A helical proline, offering both a nonpolar ring and a backbone carbonyl, marked the binding site on the target, a putative enzyme from Microbacterium. The target sequence, possibly a single domain of the protein, was: MAVASIVRFTFRPEVRDEIPALVDDMLRATRAFAGLERLDILLDDSDPDTWTLYEIWTDRASEDAYRAFRATPEGAIPRLGEVLAAPPILENFVIRD

The starting binder was an antibody Fv: VH: QVQLQESGPGLVKPSETLSLTCTVSGFSIKDYDLHWVRQAPGKGLEWLGVIEKKDFPFYNTPFTSRLTISVDTSKNQFSLKLSSVTAADTAVYYCARIDDDDDNHWGQGTLVTVSS VL: EIVLTQSPDFQSVTPKEKVTITCRASQSVGRLLHWYQQKPDQSPKLLIKHTSELASGIPSRFSGSGSGTDFTLTINSLEAEDAATYYCQQFFFFMLTFGQGTKLEIK

A model of the two together, with the target as the first chain:
Amino acid sequence: MAVASIVRFTFRPEVRDEIPALVDDMLRATRAFAGLERLDILLDDSDPDTWTLYEIWTDRASEDAYRAFRATPEGAIPRLGEVLAAPPILENFVIRD
Amino acid sequence: QVQLQESGPGLVKPSETLSLTCTVSGFSIKDYDLHWVRQAPGKGLEWLGVIEKKDFPFYNTPFTSRLTISVDTSKNQFSLKLSSVTAADTAVYYCARIDDDDDNHWGQGTLVTVSS
Amino acid sequence: EIVLTQSPDFQSVTPKEKVTITCRASQSVGRLLHWYQQKPDQSPKLLIKHTSELASGIPSRFSGSGSGTDFTLTINSLEAEDAATYYCQQFFFFMLTFGQGTKLEIK
Repeated sequence: MAVASIVRFTFRPEVRDEIPALVDDMLRATRAFAGLERLDILLDDSDPDTWTLYEIWTDRASEDAYRAFRATPEGAIPRLGEVLAAPPILENFVIRD
Repeated sequence: QVQLQESGPGLVKPSETLSLTCTVSGFSIKDYDLHWVRQAPGKGLEWLGVIEKKDFPFYNTPFTSRLTISVDTSKNQFSLKLSSVTAADTAVYYCARIDDDDDNHWGQGTLVTVSS
Repeated sequence: EIVLTQSPDFQSVTPKEKVTITCRASQSVGRLLHWYQQKPDQSPKLLIKHTSELASGIPSRFSGSGSGTDFTLTINSLEAEDAATYYCQQFFFFMLTFGQGTKLEIK
């Protein structure tokens, strides 16, 4: 069953100009990952350094595979730790029909 | 065969800098994220920080002003420096490769005592 | 910071009993959670990776379950050699945290 997740990134203000390109590069693999059905980027109206991803996955297993990929050296996003002010926040949801 | 081995002085005086080296074999440190973890006597595991494969360090919040993690890829080594130590920094210090799709690997640990 | 809270802190157990240890995360970590066993004067030893996968050489009496914020390590039919301290550890992002530990002793 399809599931949803929200991932919130808070970036360091000092690197704001670099963030759009970094996120585009990161999401290239994300958009191509098996089982991702939808990805929206939500920009906070009041905080330009907060970026929220709204994701829909075919099932929890597909999302789990993606998260596991990002935890490997090959899947890691090299500059992400450098530009974040705090760890990303992940929230998982089931979708009510 | 993957191995990590900590080395450095076992005794450090208060207010000085604790300095340790982790020597790695069986893999290239430039390909993995590498961690320092410590454990005070009778206490739990405390993550200190990581150096990402592109030599970018990230430190646990209480240590950001005192901790430096650095790498020497030519020697396949990475190191820890903790400045302004007190008795609270007495611990066994471990280096480790934790972020993996394989089993992770830990050094044997080295006890560092902070005492005058 | 992602805080992991284990329960219980300590448990005295009889061999062959089932033991359950819980770990609660302050935010979702998906399934990116490891369990470690540590015996006195030894390095931590990986038991369970990614919530439920047994690490190499780990006996099948160990199992892990959970997702998101609530995780469980189970020892089905405890052996005397399982007396140790157990830690959960999350790796959702490059910043790791450990639970405070659960010490198991044999009665």

Binder residues carry the prefix H: (heavy) or L: (light), target residues carry none, and numbering is sequential along each chain. All structures and outcomes came from computation, not from binding measurements. Each variant was made from, and compared with, the best design so far, termed the parent.

The first variant combined H:K54G with L:G30Y. H:Lys54 had grazed Pro78, and L:Gly30 had lain just within reach of Leu90 and Asn92. Against the target, the pair made for a far worse predicted binder. No reliable complex emerged. A tyrosine may have crowded the glycine's position, although the two effects could not be separated.

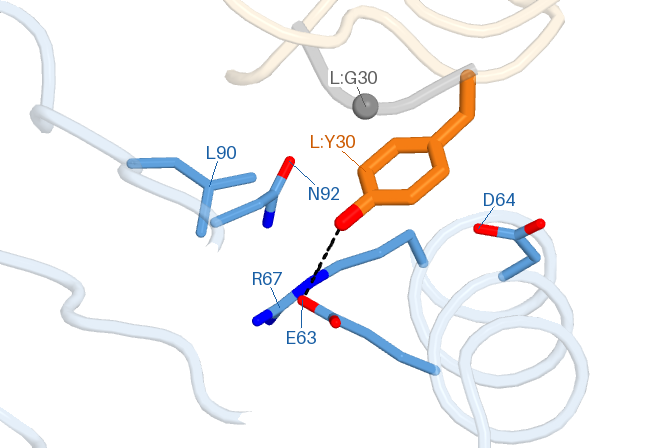
L:G30Y is shown near Asp64, Leu90 and Asn92, with the old residue gray, the new one orange and the target's residues blue. Each close-up shows one of several predicted models, with close polar atoms joined by dashes; a bond that most other predictions lack is treated as absent in the text.

H:Y32S and L:S28F replaced a tyrosine resting on Pro73 and a CDR-L1 serine that met Leu90 and hydrogen-bonded to Asn92. In the prediction, this variant seemed to bind far less strongly than the parent. Its placement was uncertain, but losing either the ring against the proline or the serine hydroxyl could have been responsible.

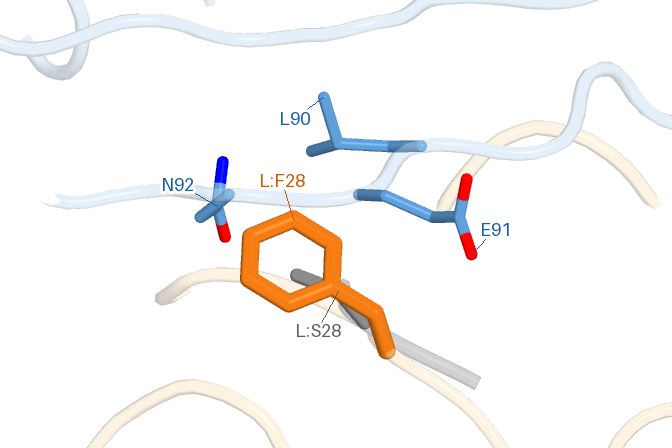
L:S28F is overlaid on the parent's pose beside Leu90, Glu91 and Asn92.

H:D100S altered a CDR-H3 aspartate that only brushed Ala71. It was expected to leave affinity essentially intact. The serine lay against Ala71 and hydrogen-bonded to its backbone, while L:His50 left Ala68 and L:Phe93 left Gly81, so gains and losses may have cancelled. The substitution was not kept.

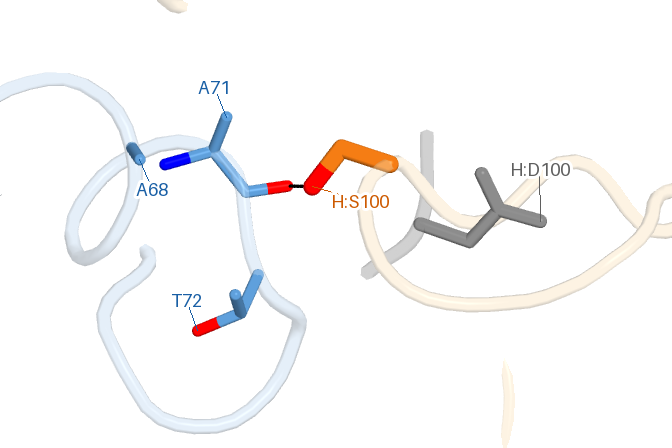
H:D100S is shown with Ala68, Ala71 and Thr72.

H:D101L and L:F91Y changed an aspartate at the fringe of Thr72 and a phenylalanine seated on Ala71. Together they made for a worse predicted binder. Without a dependable pose the cause remained open, though an added hydroxyl might have suited the alanine's nonpolar surface poorly.

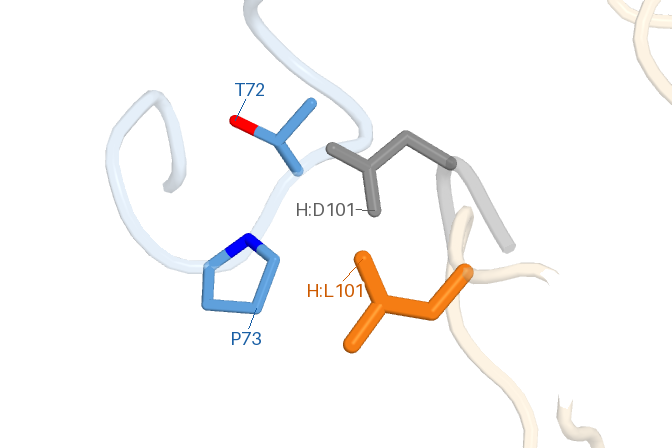
H:D101L is shown with Thr72 and Pro73.

H:D101S changed the same aspartate, alongside L:F92M, at a CDR-L3 ring that covered Pro88 and Leu90. As modelled, the variant seemed to bind about as strongly as the parent, which was retained. The serine found no lasting partner, and the methionine only skimmed Leu90. Neighbours perhaps compensated: L:Gln27 and L:Phe93 reached Leu90 and L:Phe94 took over Leu84, although contacts with Ala68 and Gly81 were lost.

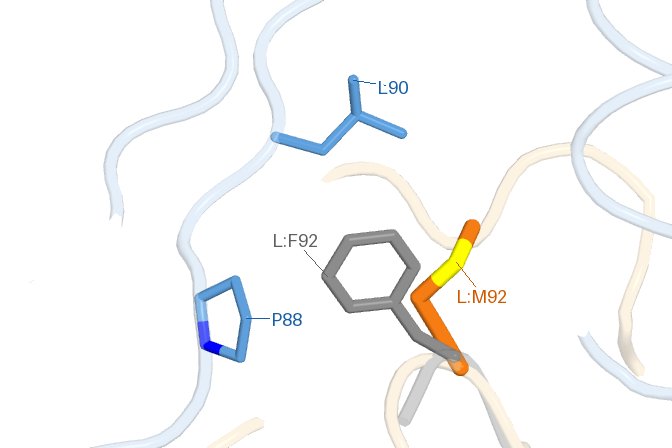
L:F92M is shown with Pro88 and Leu90.

L:S28K, made alone, replaced the serine adjoining Leu90 and Asn92. It was expected to lower affinity sharply. The complex could not be modelled with confidence; a long, charged side chain probably could not reproduce the serine's close hydrogen bond.

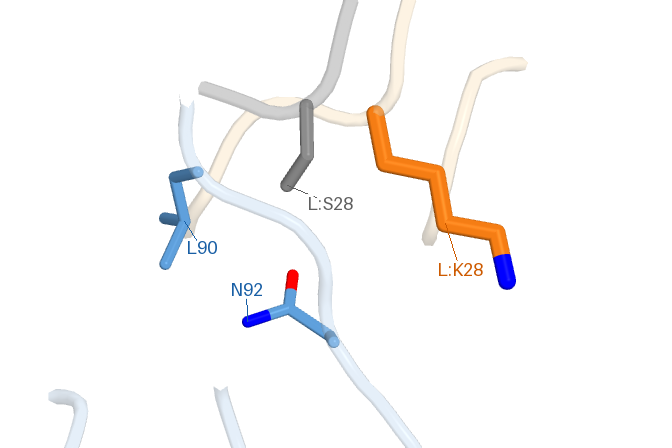
L:S28K is overlaid on the parent's pose beside Leu90 and Asn92.

L:F91W and L:F92W enlarged adjacent rings, the first lying on Ala71 and the second on Pro88 and Leu90. The tryptophans made for a much worse predicted binder. No trustworthy arrangement was found, possibly because one or both indoles exceeded the available space.

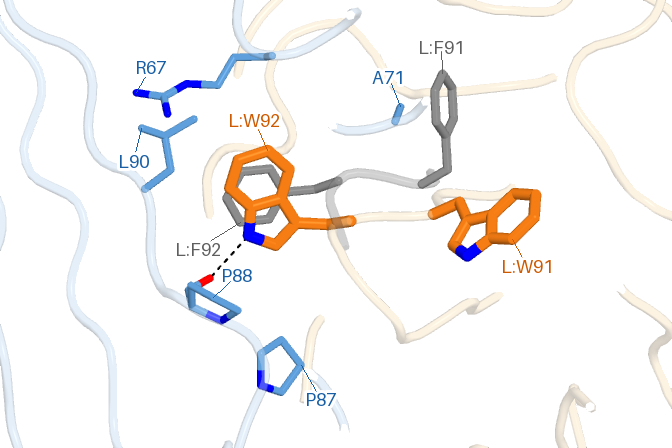
L:F91W and L:F92W are shown with Arg67, Ala71, Pro88 and Leu90.

H:F56P removed a ring from Gly81 and Glu82, while L:F92Y added a hydroxyl to the ring over Pro88 and Leu90. The computed binding seemed about as strong as the parent's. H:Pro56 still met Glu82, and L:Tyr92 hydrogen-bonded to Asp64 while touching Arg67 and Leu90. The new bond may have been offset by losses elsewhere, including the hydrogen bond from H:Lys53 to the Pro73 backbone. Neither substitution was carried forward.

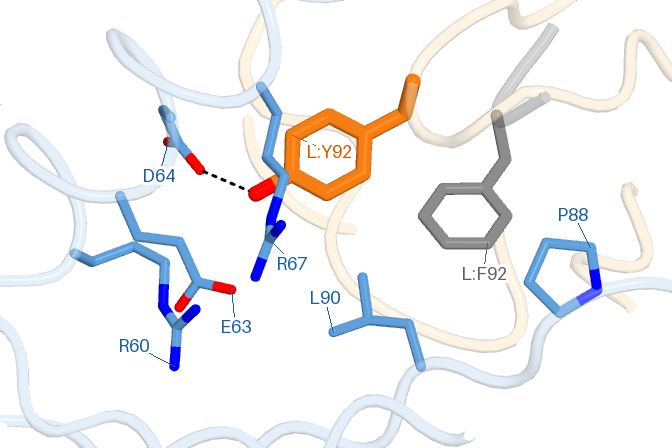
L:F92Y is shown with Asp64, Arg67, Pro88 and Leu90.

L:S28Q put a neutral amide in place of the serine that contacted Leu90 and Asn92. It was expected to lower affinity greatly, and it yielded no credible pose. Since glutamine and lysine can both donate hydrogen bonds, small size rather than polarity alone appeared to matter here.

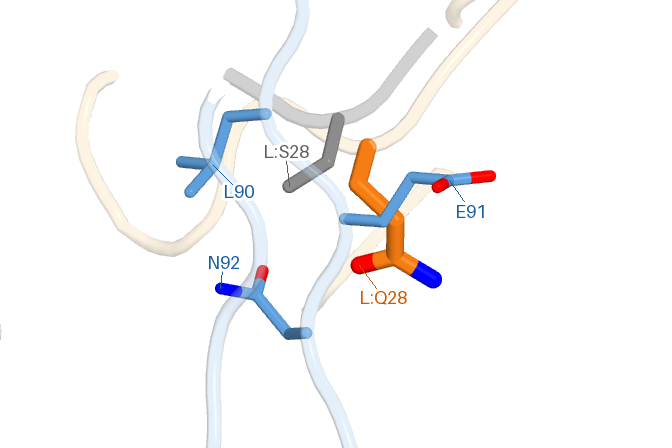
L:S28Q is overlaid on the parent's pose beside Leu90, Glu91 and Asn92.

H:D33L and L:F92L replaced a CDR-H1 aspartate lacking any persistent target contact and the phenylalanine on Pro88 and Leu90. The leucines made for a far better predicted binder, which became the parent. H:Leu33 settled against Pro73 and Ala76, while L:Leu92 kept Leu90. H:Phe56 gained Arg79, L:Phe94 gained Ala71, and L:Phe93 exchanged Gly81, Leu84 and Pro87 for Phe9. Trading a carboxylate for a hydrocarbon beside the proline plausibly helped, but neither substitution was tested alone.

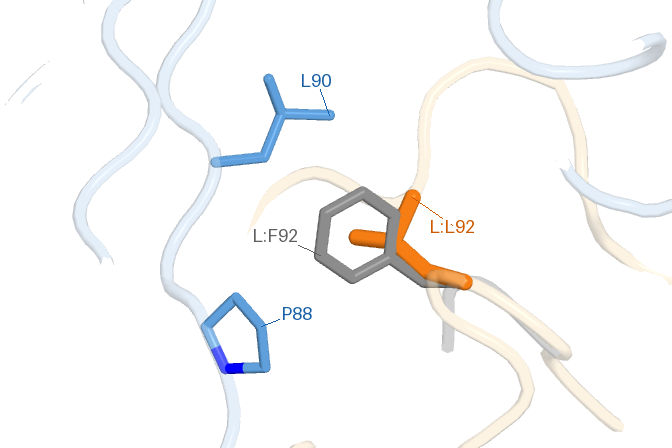
L:F92L is shown with Pro88 and Leu90.

L:A55E introduced a charge at a CDR-L2 position that did not steadily engage the target. In the model, the variant seemed to bind less strongly than the parent and was dropped. The glutamate also lacked a target partner, and the only contact change was a gained salt bridge between L:Arg31 and Asp64, so the contacts did not explain the decline.

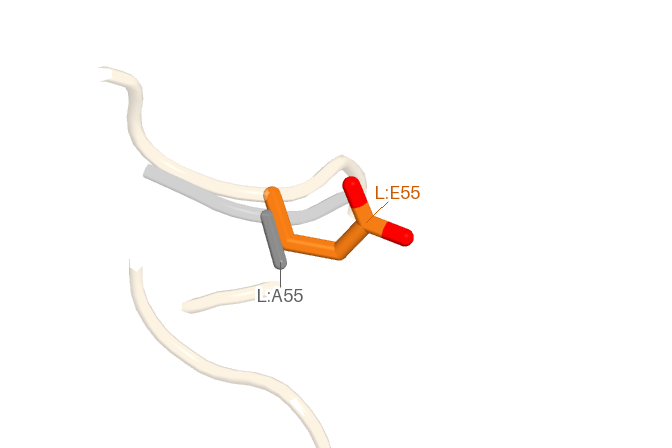
L:A55E is shown with no target residue near enough to draw.

H:F58Y added a hydroxyl to a CDR-H2 ring lying on Gly81. It was expected to raise affinity and was carried forward. The tyrosine kept the same contact, leaving no evident reason for the gain.

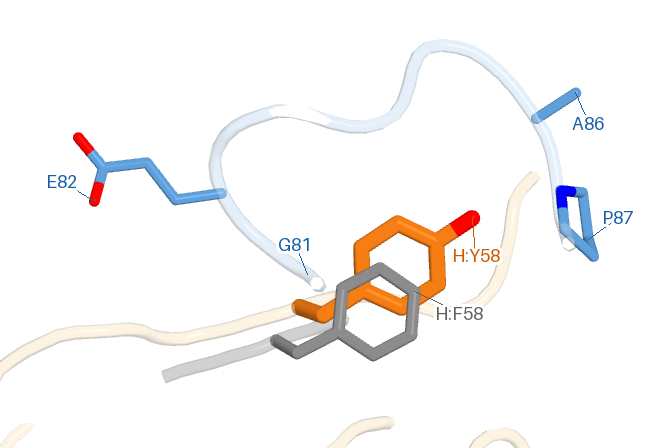
H:F58Y is shown with Gly81, Glu82, Ala86 and Pro87.

H:E52I replaced a glutamate that skirted Ile77, Pro78 and Arg79. It made for a better predicted binder and entered the parent. The isoleucine and H:Phe56 both closed on Pro78, and L:Phe93 reached Val7, although H:Phe56 released Glu82 and L:Phe94 released Thr72. A branched hydrocarbon probably matched the proline ring better than a carboxylate, which is costly to strip of water.

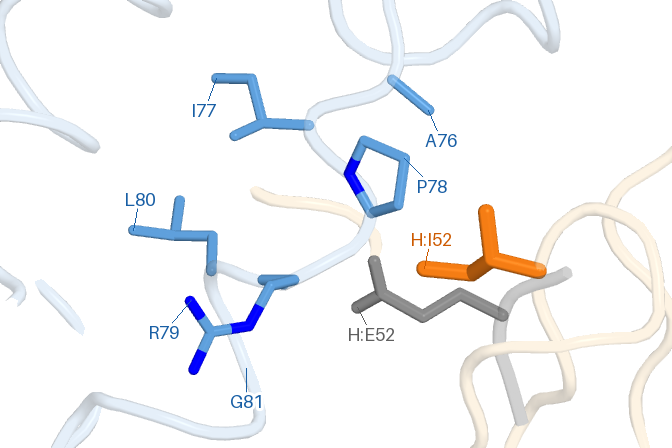
H:E52I is shown with the target segment from Ala76 to Gly81.

H:K53P changed the lysine that leaned on Pro73 and hydrogen-bonded to its backbone. The modelled variant seemed to bind less strongly than the parent and was set aside. H:Pro53 still touched Pro73, but the hydrogen bond vanished, as did the contact from H:Tyr32. Proline's lack of a donor, and perhaps its rigidity, offered a likely explanation.

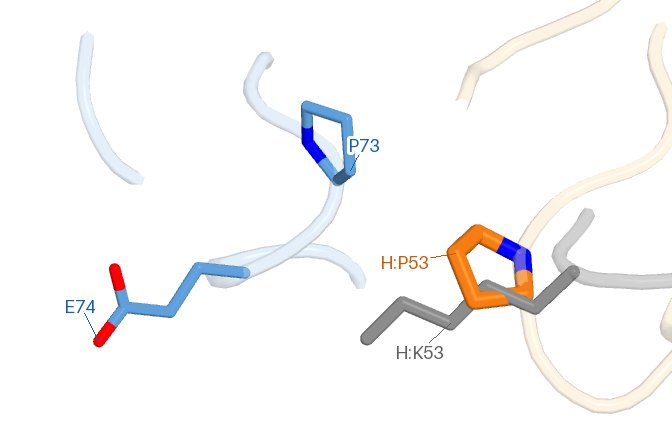
H:K53P is shown with Pro73 and Glu74.

L:L32A and L:F93P replaced a leucine then lying on Arg67 and Ala68 and a phenylalanine among Val7, Phe9 and Pro88. They were expected to lower affinity severely and were not kept. L:Ala32 no longer held the target, and L:Pro93 retained only Pro88. The binder shifted, gaining heavy-chain contacts at Ala76 and Pro78 but losing contacts with Arg79, Ile89 and Leu90. Reduced hydrophobic burial at either or both positions was the probable cause.

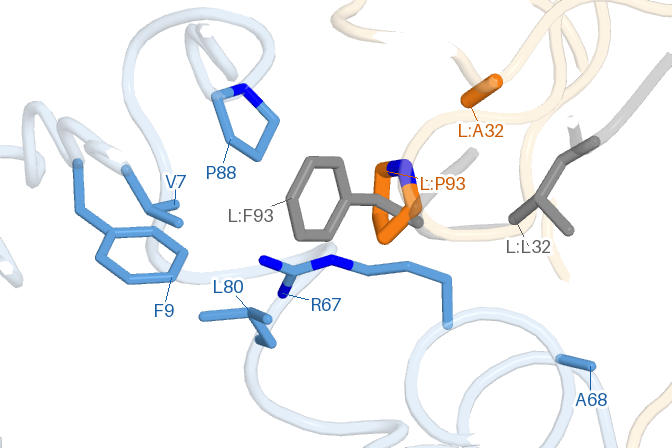
L:L32A and L:F93P are shown with Val7, Phe9, Arg67, Ala68 and Pro88.

The best design overall carried H:D33L, H:E52I, H:F58Y and L:F92L. It had a confidently modelled interface and was predicted to bind far better than the starting Fv. Its sequence was: VH: QVQLQESGPGLVKPSETLSLTCTVSGFSIKDYLLHWVRQAPGKGLEWLGVIIKKDFPYYNTPFTSRLTISVDTSKNQFSLKLSSVTAADTAVYYCARIDDDDDNHWGQGTLVTVSS VL: EIVLTQSPDFQSVTPKEKVTITCRASQSVGRLLHWYQQKPDQSPKLLIKHTSELASGIPSRFSGSGSGTDFTLTINSLEAEDAATYYCQQFLFFMLTFGQGTKLEIK

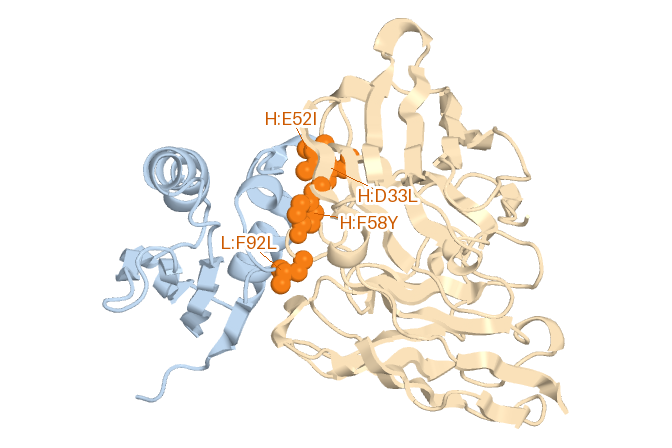
The final complex is shown with the target pale blue, the binder pale orange and the substituted side chains as orange spheres.

Taken together, the predictions favored nonpolar cover for the target's prolines: H:Tyr32 and H:Leu33 on Pro73, and H:Ile52 and H:Phe56 on Pro78, with tyrosine preferred to phenylalanine at H:58 over Gly81. In the light chain they favored hydrophobic side chains, with L:Leu32 and L:Phe91 along the helix from Arg67 to Ala71, L:Leu92 on Leu90, and L:Phe93 reaching Val7, Phe9 and Pro88. Polar anchors completed the interface, notably H:Lys53 at the Pro73 backbone, L:Arg31 at Asp64 and the small L:Ser28 at Asn92. The predictions argued against longer residues at L:28, proline at H:53 and glutamate at L:55. On the weaker evidence of paired substitutions, they also discouraged added bulk at L:30 or L:91, tryptophan at L:92, and smaller side chains at H:32, L:32 or L:93.